Reading the interface between a minibinder and shikimate kinase

The surface this binder covers on shikimate kinase from Leptospirillum combines a nonpolar helical patch, a cluster of charged and polar residues, and a second nonpolar patch beside a long loop. The binder is a 68-residue protein that meets it with three helices. All structures and effects on binding described here come from computational prediction, and none has been measured in a laboratory.

Target sequence: MTDSGDPSPSSSILLVGSRGAGKTTIGHALARTLDLPFYDTDRLVEERLGESIPTFWAREGEEAFRQIEGLVVESLPGLPRAVIATGGGIVLRPENRKNLQSVGRVFYIRLRPETLIPRLQNSWGSRPRLMQEVPLEEEVRQVMLIREPLYLEAAHHVIDADGFGIFQVVQVIQKYLEEKCDG

Starting binder sequence: QEPSEEEQLAELLRIVEELVEEMRRRFEREGVSPEEARRKLARFYYYLFEEGYISEPVYRELMRRLSQ

Predicted starting complex, target first:
Amino acid sequence: MTDSGDPSPSSSILLVGSRGAGKTTIGHALARTLDLPFYDTDRLVEERLGESIPTFWAREGEEAFRQIEGLVVESLPGLPRAVIATGGGIVLRPENRKNLQSVGRVFYIRLRPETLIPRLQNSWGSRPRLMQEVPLEEEVRQVMLIREPLYLEAAHHVIDADGFGIFQVVQVIQKYLEEKCDG
Amino acid sequence: QEPSEEEQLAELLRIVEELVEEMRRRFEREGVSPEEARRKLARFYYYLFEEGYISEPVYRELMRRLSQ
């Protein structure tokens, strides 16, 4: 019985974490650097549905959305080698956490709440101080308290990205991908 | 020619409220309690905010309305 968990260096590269961590921007840059296609699981879900996730969720509910998201995860091995950004809540289902690891190398792009919260508040760059309230900060912290262990469970590697630019994160990921697994 | 920031926020709020009305109709059909409906809407609003579909001001307004 051999259940070795490390995927090969030629497998896909998956990014998990909050949307505010910049997974899509980092993913595009990484894909360009590696000359690989780029996919986003939320986009793949929408393609399967034929409509936006918010529209489907409103009509069919959260559980139905998460079921479709799980089917998308199950379909990922059929894609060519790629960089894949995932939805922020993709780790909520246990099956997804395991299945992502079998698709490729999973990187958790981690930001501390102090870095993440302003990015979520300043997605457009206007009036950030007027928008900061204690309830929002506490809600983000509570969501991350629940999700952090799940991101860690799903990930092979954690990238602490506080203070890093896009290219620095890409370089760190590249170093992990180039490292040889010594047994 | 491009909508103002205020017009974009108002349009986003309008779109979300249409989705919420659909959700409320579903909750009624399924017999969802008011407390559970509030939790489901809060999860939906946080998802929209975290994934960038709505801004923080829109999120706060929706959450404020939910707490009434």

Each step mutates the reference, meaning the best design so far, and is compared with it. Mutations always belong to the binder.

Problem: In step 1, what happens when F44->Y adds a hydroxyl to a ring in the second helix?

Solution: Predicted binding is reduced. Both rings rest against target P54 and W57, and tyrosine adds a hydrogen bond to the backbone of P54. That bond may not repay the cost of taking the hydroxyl out of water. The starting design remains the reference.

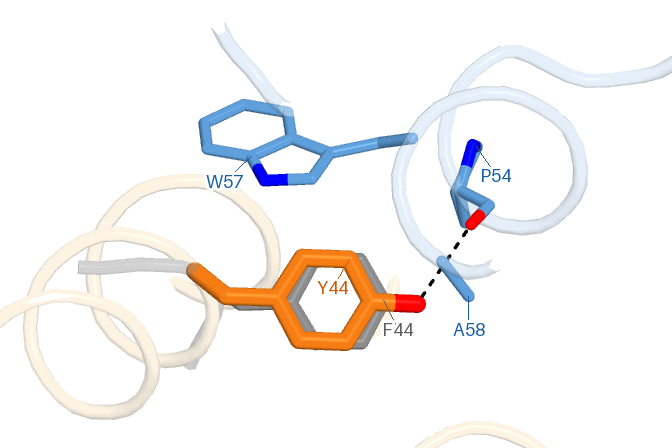
F44->Y beside target P54, W57 and A58, with the old side chain gray, the new one orange and target residues blue. Each close-up shows one of several predicted models, with close polar atoms joined by dashes; only those that persist from model to model count as bonds in the text.

Problem: Step 2 makes Y59->S in the third helix. How does the smaller side chain fare?

Solution: It ranks worse and is dropped. Tyrosine lies against target L136 and E139 and hydrogen-bonds to E139, whereas serine only grazes L136. Serine still has a hydroxyl, but apparently needs the ring's reach and surface to make use of this site.

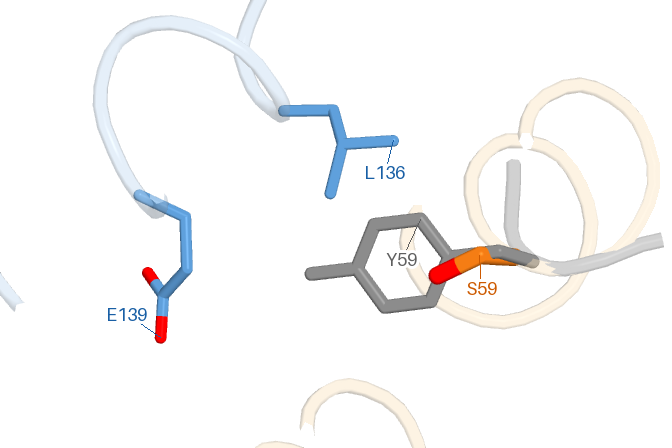
Y59->S near target L136 and E139.

Problem: What follows from combining R26->W, R43->Q, Y53->F and Y59->N in step 3?

Solution: The combination is computed to be highly unfavorable and is discarded. In the reference, binder R26 hydrogen-bonds to the backbone of target A58 and R59, and binder R43 forms a salt bridge with target E62. Binder Y53 and Y59 hydrogen-bond to target E46 and E139, respectively. All these polar groups change together, and the variant cannot be placed reliably, so no single mutation can be blamed.

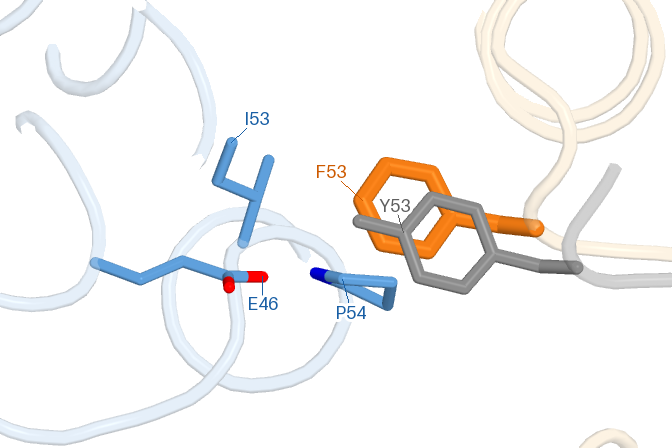
Y53->F near target E46, I53 and P54, with the variant laid onto the earlier design's pose.

Problem: Step 4 introduces L9->Y in the first helix. What is its effect?

Solution: Predicted binding is improved, and this variant becomes the reference. Neither leucine nor tyrosine holds a steady contact with the target here. Elsewhere, binder E50 gains a backbone hydrogen bond to target R19. A small adjustment of the binder's position is possible, but the contacts at position 9 do not explain the gain.

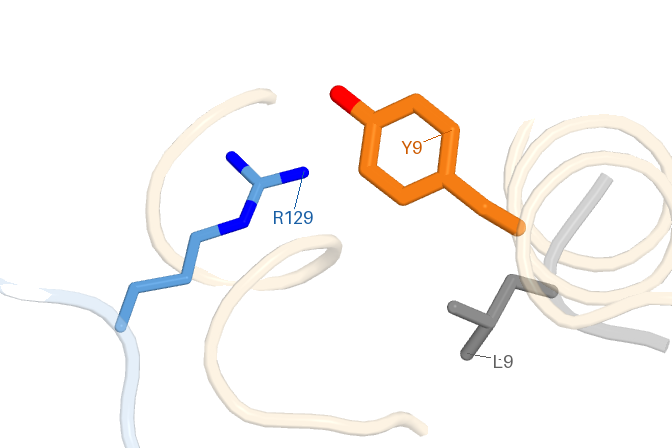
L9->Y with target R129 nearby.

Problem: How does E22->W, also in the first helix, perform in step 5?

Solution: It scores far below the reference and is not kept. Glutamate lies against target R59, while tryptophan touches both R59 and T55. The bulky ring may fit poorly along this edge, a reminder that touching more of the target need not help.

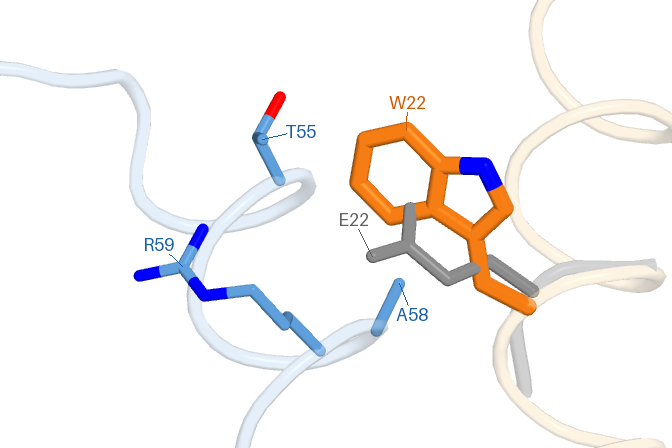
E22->W beside target T55, A58 and R59.

Problem: Step 6 joins L19->E, R26->E, Y46->W and Y53->V. What does the set do?

Solution: It is predicted to weaken binding greatly and is rejected. The binder adopts a different pose. Its position 19 leaves target P54 and A58 for R127 and the backbone of R129 and L130, while position 26 trades backbone hydrogen bonds for a salt bridge with target R127. Binder position 46 moves from target V140 and V143 to I53, P54 and W57, and binder position 53 from target E46 and P54 to W124 and V134. These contacts describe a rearranged complex and say little about any one mutation.

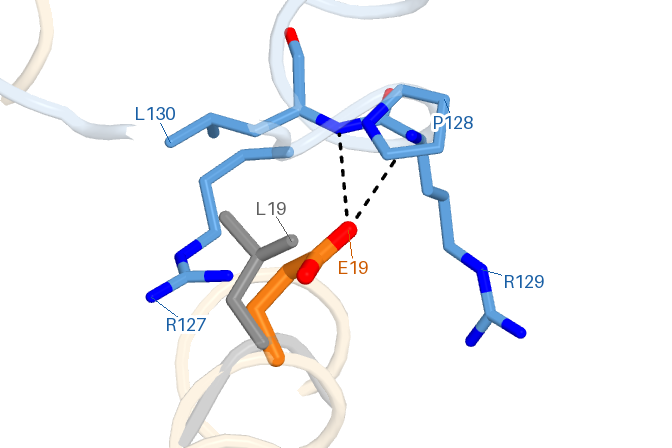
L19->E near target R127, P128, R129 and L130, with the old binder laid onto the new pose.

Problem: How do Y46->W, L48->F, Y53->R and R60->M fare together in step 7?

Solution: The variant ranks worse, so the reference stands. Binder W46 adds target L120 to its contacts with V140 and V143, and binder F48 stays on target P54. Binder R53 forms a salt bridge with target E46, while binder M60 touches target P135 and L136 instead of M131 and P135.

The neighbors shift too. Binder Y47 gains target D42 and P54 but loses F65, binder E50 swaps its bond to target R19 for one to S18, and binder Y59 loses its hydrogen bond to target E139. The larger rings may disturb the fit, though none is tested alone.

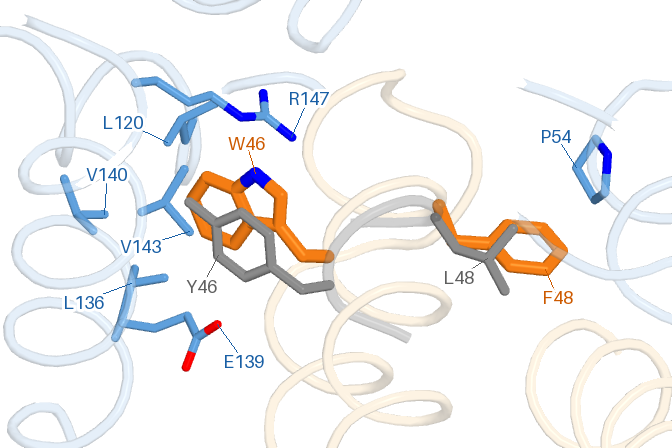
Y46->W and L48->F among target P54, L120, V140 and V143.

Problem: Step 8 removes a charge from the second helix with E51->L. What results?

Solution: Predicted binding is sharply reduced, and the glutamate stays. It sits near the like charge of target D42, but also has a backbone hydrogen bond with target R19. Leucine only brushes these two residues. Any relief from repulsion seems to be outweighed by placing a nonpolar group in a charged site.

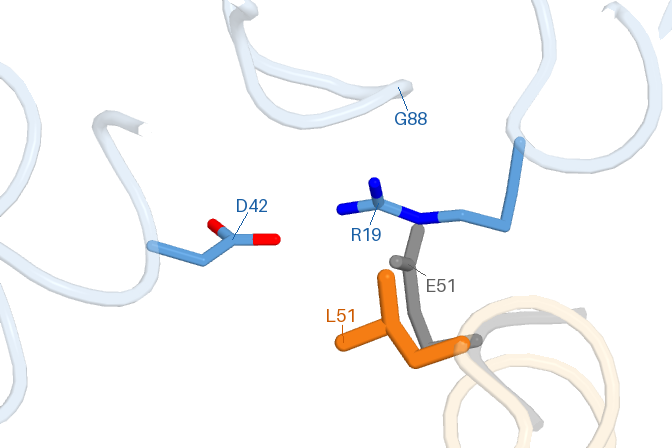
E51->L near target R19, D42 and G88.

Problem: What comes of M23->A, R43->K, F44->Y and E56->D in step 9?

Solution: Predicted binding is essentially unchanged, and the reference is retained. Binder A23 still touches target A58, and binder K43 preserves the salt bridge to target E62. Binder D56 keeps the hydrogen bond to target Q121 but loses nonpolar contact with Q121 and L136. Binder Y44 again bonds to the backbone of target P54, and binder L19 picks up target T55. Since F44->Y alone was computed to be unfavorable, the other mutations may offset it.

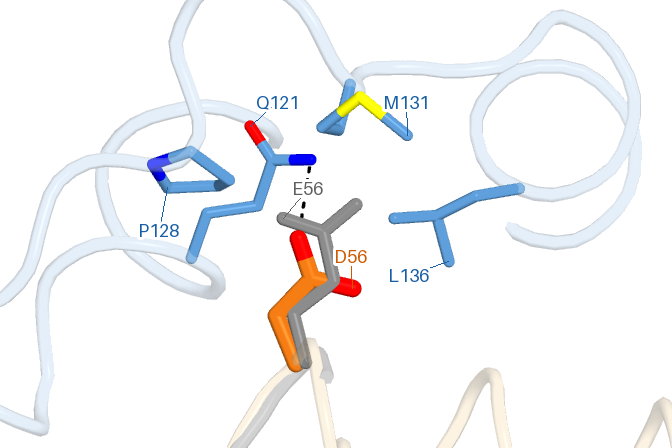
E56->D near target Q121, P128, M131 and L136.

Problem: Step 10 combines L19->I, F44->R, Y47->F and I54->V. Where does it rank?

Solution: It ranks far worse and is set aside. In the reference, binder L19, F44 and Y47 together cover target I53, P54, W57, A58 and F65, while binder I54 has a backbone hydrogen bond with target W124. The variant has no dependable predicted placement. Putting arginine against a nonpolar patch is a plausible cause, but the other mutations may contribute.

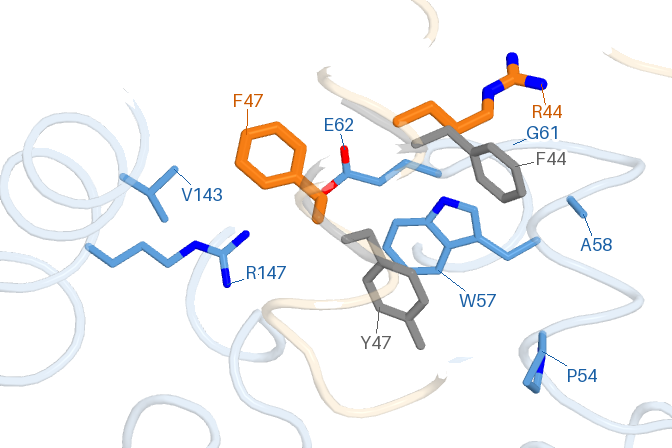
F44->R and Y47->F with target P54, W57, A58 and E62.

Problem: What does Y47->R do on its own in step 11?

Solution: This mutation is computed to be strongly unfavorable and is not adopted. Tyrosine in the second helix nestles against target I53, W57 and F65, whereas the arginine variant settles into no trustworthy pose. A flexible, charged side chain is probably a poor substitute for a ring among these nonpolar groups.

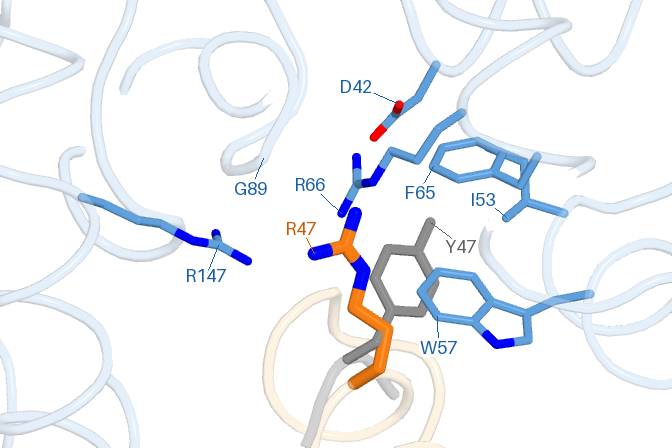
Y47->R with target I53, W57 and F65.

Problem: Step 12 makes L19->S in the first helix. How does it compare?

Solution: It scores far below the reference, so leucine stays. Leucine covers target P54 and A58, but serine makes only glancing contact with A58. The small polar side chain likely leaves this part of the patch poorly filled.

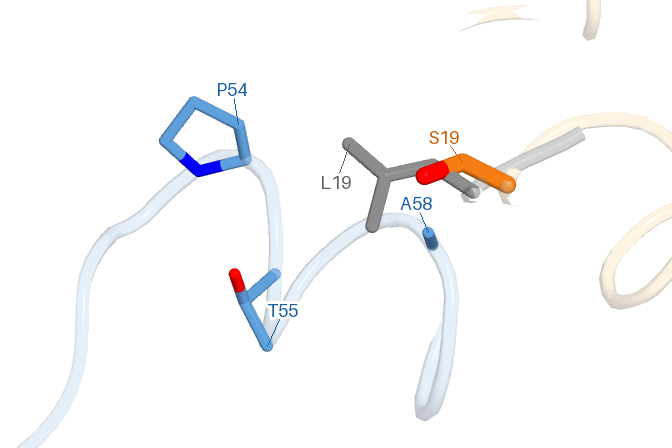
L19->S beside target P54, T55 and A58.

Problem: What is the effect of Q8->R, E50->D, Y53->R and E56->A in step 13?

Solution: The set is predicted to strengthen binding, and all four mutations join Y9 in the new reference. Binder R8 lies against target W124, which glutamine hardly reached. Binder D50 keeps the salt bridge to target R147 and hydrogen-bonds to S18 in place of the backbone bond with R19. In the loop after the second helix, binder R53 turns a hydrogen bond with target E46 into a salt bridge and still touches target P54. Binder A56 stays against target Q121, giving up the hydrogen bond and the contact with L136.

Arginine suits both an aromatic face and an acidic partner, but the credit belongs to the group. Y53->R also appeared in the lower-ranking variant of step 7.

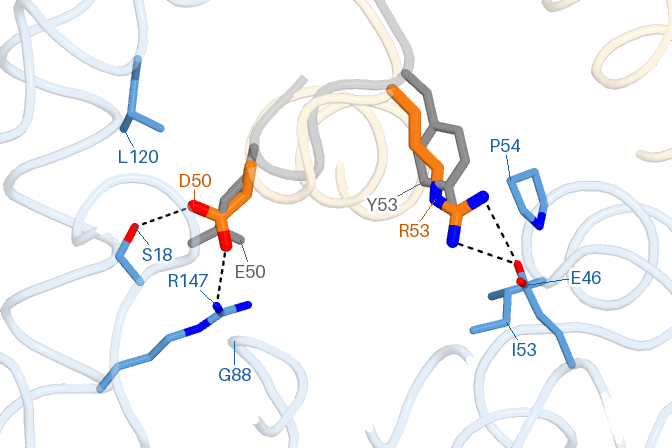
Y53->R and E50->D near target S18, E46, P54 and R147.

Problem: Step 14 makes E28->A in the first helix. What changes?

Solution: Predicted binding stays about the same, and the mutation is not carried forward. Neither side chain maintains contact with the target, which fits a position outside the interface.

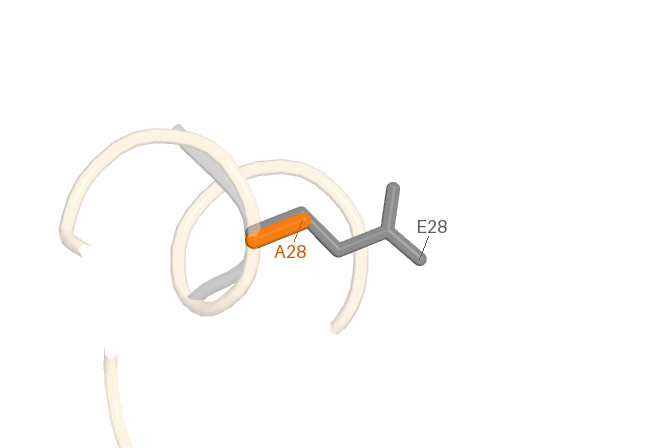
E28->A, with no target residue close enough to be drawn.

Problem: What happens when step 15 restores the original residue with Y9->L?

Solution: The reversal is computed to be unfavorable, so tyrosine is kept. In the current reference it rests on target L130, a contact that leucine does not sustain. This agrees with the preference seen in step 4, although the contact was not steady then and may be only part of the reason.

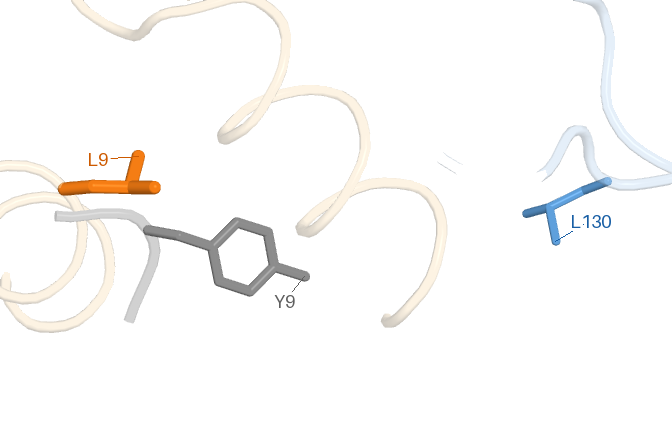
Y9->L beside target L130.

Problem: Step 16 brings together R43->K, L48->F, F49->V and A56->K. How does the variant fare?

Solution: Predicted binding is greatly reduced, and the variant is dropped. The pose changes, although binder K43 still pairs with target E62. Binder F48 spreads from target P54 onto I53 and W57, binder V49 meets target W124 instead of L120 and L136, and binder K56 loses hold of target Q121. Losing the ring at position 49 may remove an anchor, but that mutation is not isolated.

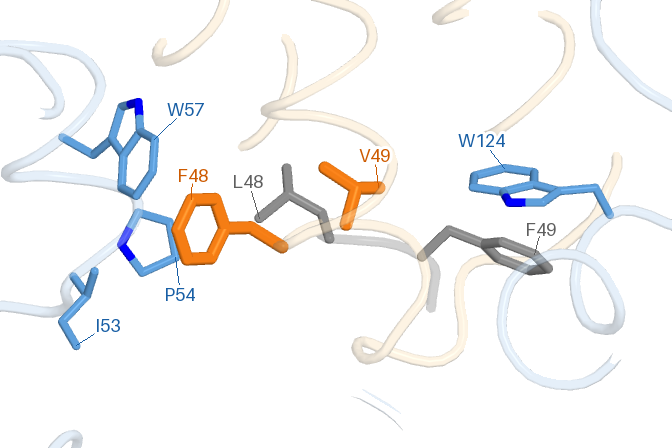
F49->V and L48->F near target I53, P54, W57 and W124, with the old binder laid onto the new pose.

Problem: What do E5->R, L19->F, R26->S and E51->D produce in step 17?

Solution: The variant scores below the reference and is not kept. Binder R5 only skims the target loop where glutamate bonded to S126 and touched P128. Binder F19 adds target T55 to P54 and A58, but binder S26 loses the backbone bonds to target A58 and R59. Binder D51 remains near target D42 while losing the salt bridge to R19 and the bond to the G88 backbone. These lost polar contacts together could explain the decline.

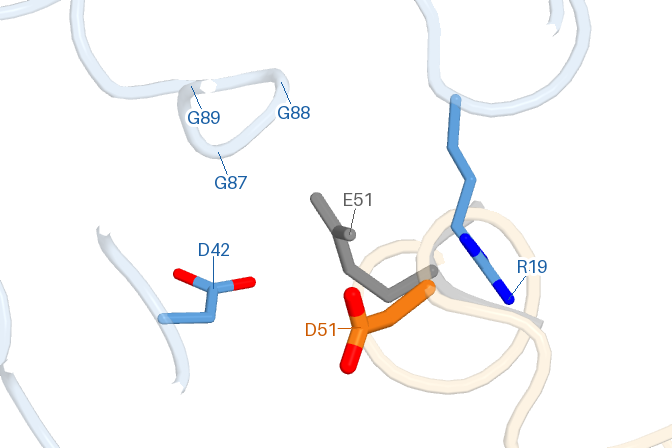
E51->D near target R19, D42 and G88.

Problem: How does E22->V compare in step 18?

Solution: It ranks about level with the reference, which stays in place. Valine keeps the contact with target R59 and adds A58, while binder E5 gains nonpolar contact with target S126. The negative charge at position 22 thus appears dispensable, suggesting that tryptophan's bulk or shape was the difficulty in step 5.

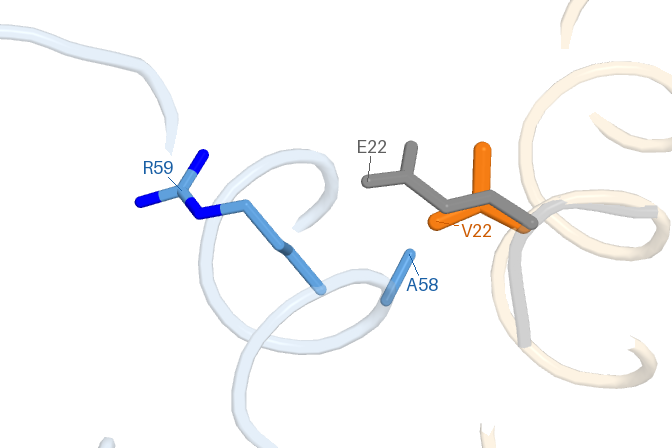
E22->V beside target A58 and R59.

The best design overall is that of step 13, carrying Q8->R, L9->Y, E50->D, Y53->R and E56->A. It ranks better than the start, and its interface is predicted with confidence.

Final binder sequence: QEPSEEERYAELLRIVEELVEEMRRRFEREGVSPEEARRKLARFYYYLFDEGRISAPVYRELMRRLSQ

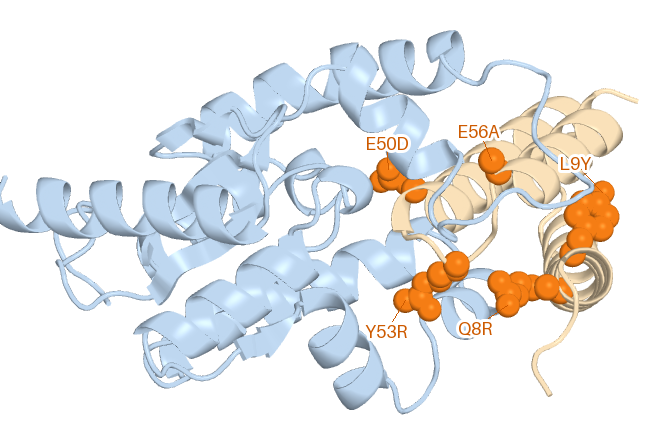
The whole final complex, with the target pale blue, the binder pale orange and side chains that differ from the start shown as orange spheres.

Against this target, the predictions favor nonpolar cover for the patch formed by I53, P54, W57, A58 and F65, supplied by binder L19, F44, Y47 and L48. On the other side, they favor binder Y59 against target L136 and E139, and tyrosine at binder position 9 near target L130. Binder F49 covers target L120 and L136, though it was changed only in combination.

Among the polar contacts, the predictions most clearly favor binder E51 beside target R19 and G88, despite nearby D42. The best design also pairs binder D50 with target R147, R53 with target E46 and R43 with target E62, while binder R8 meets target W124 and R26 bonds to the target backbone. These have support only from grouped mutations.

The predictions argue against serine at binder positions 19 and 59, arginine at 47, leucine at 51, tryptophan at 22 and, on its own, tyrosine at 44. They leave room for valine at 22 and alanine at 28.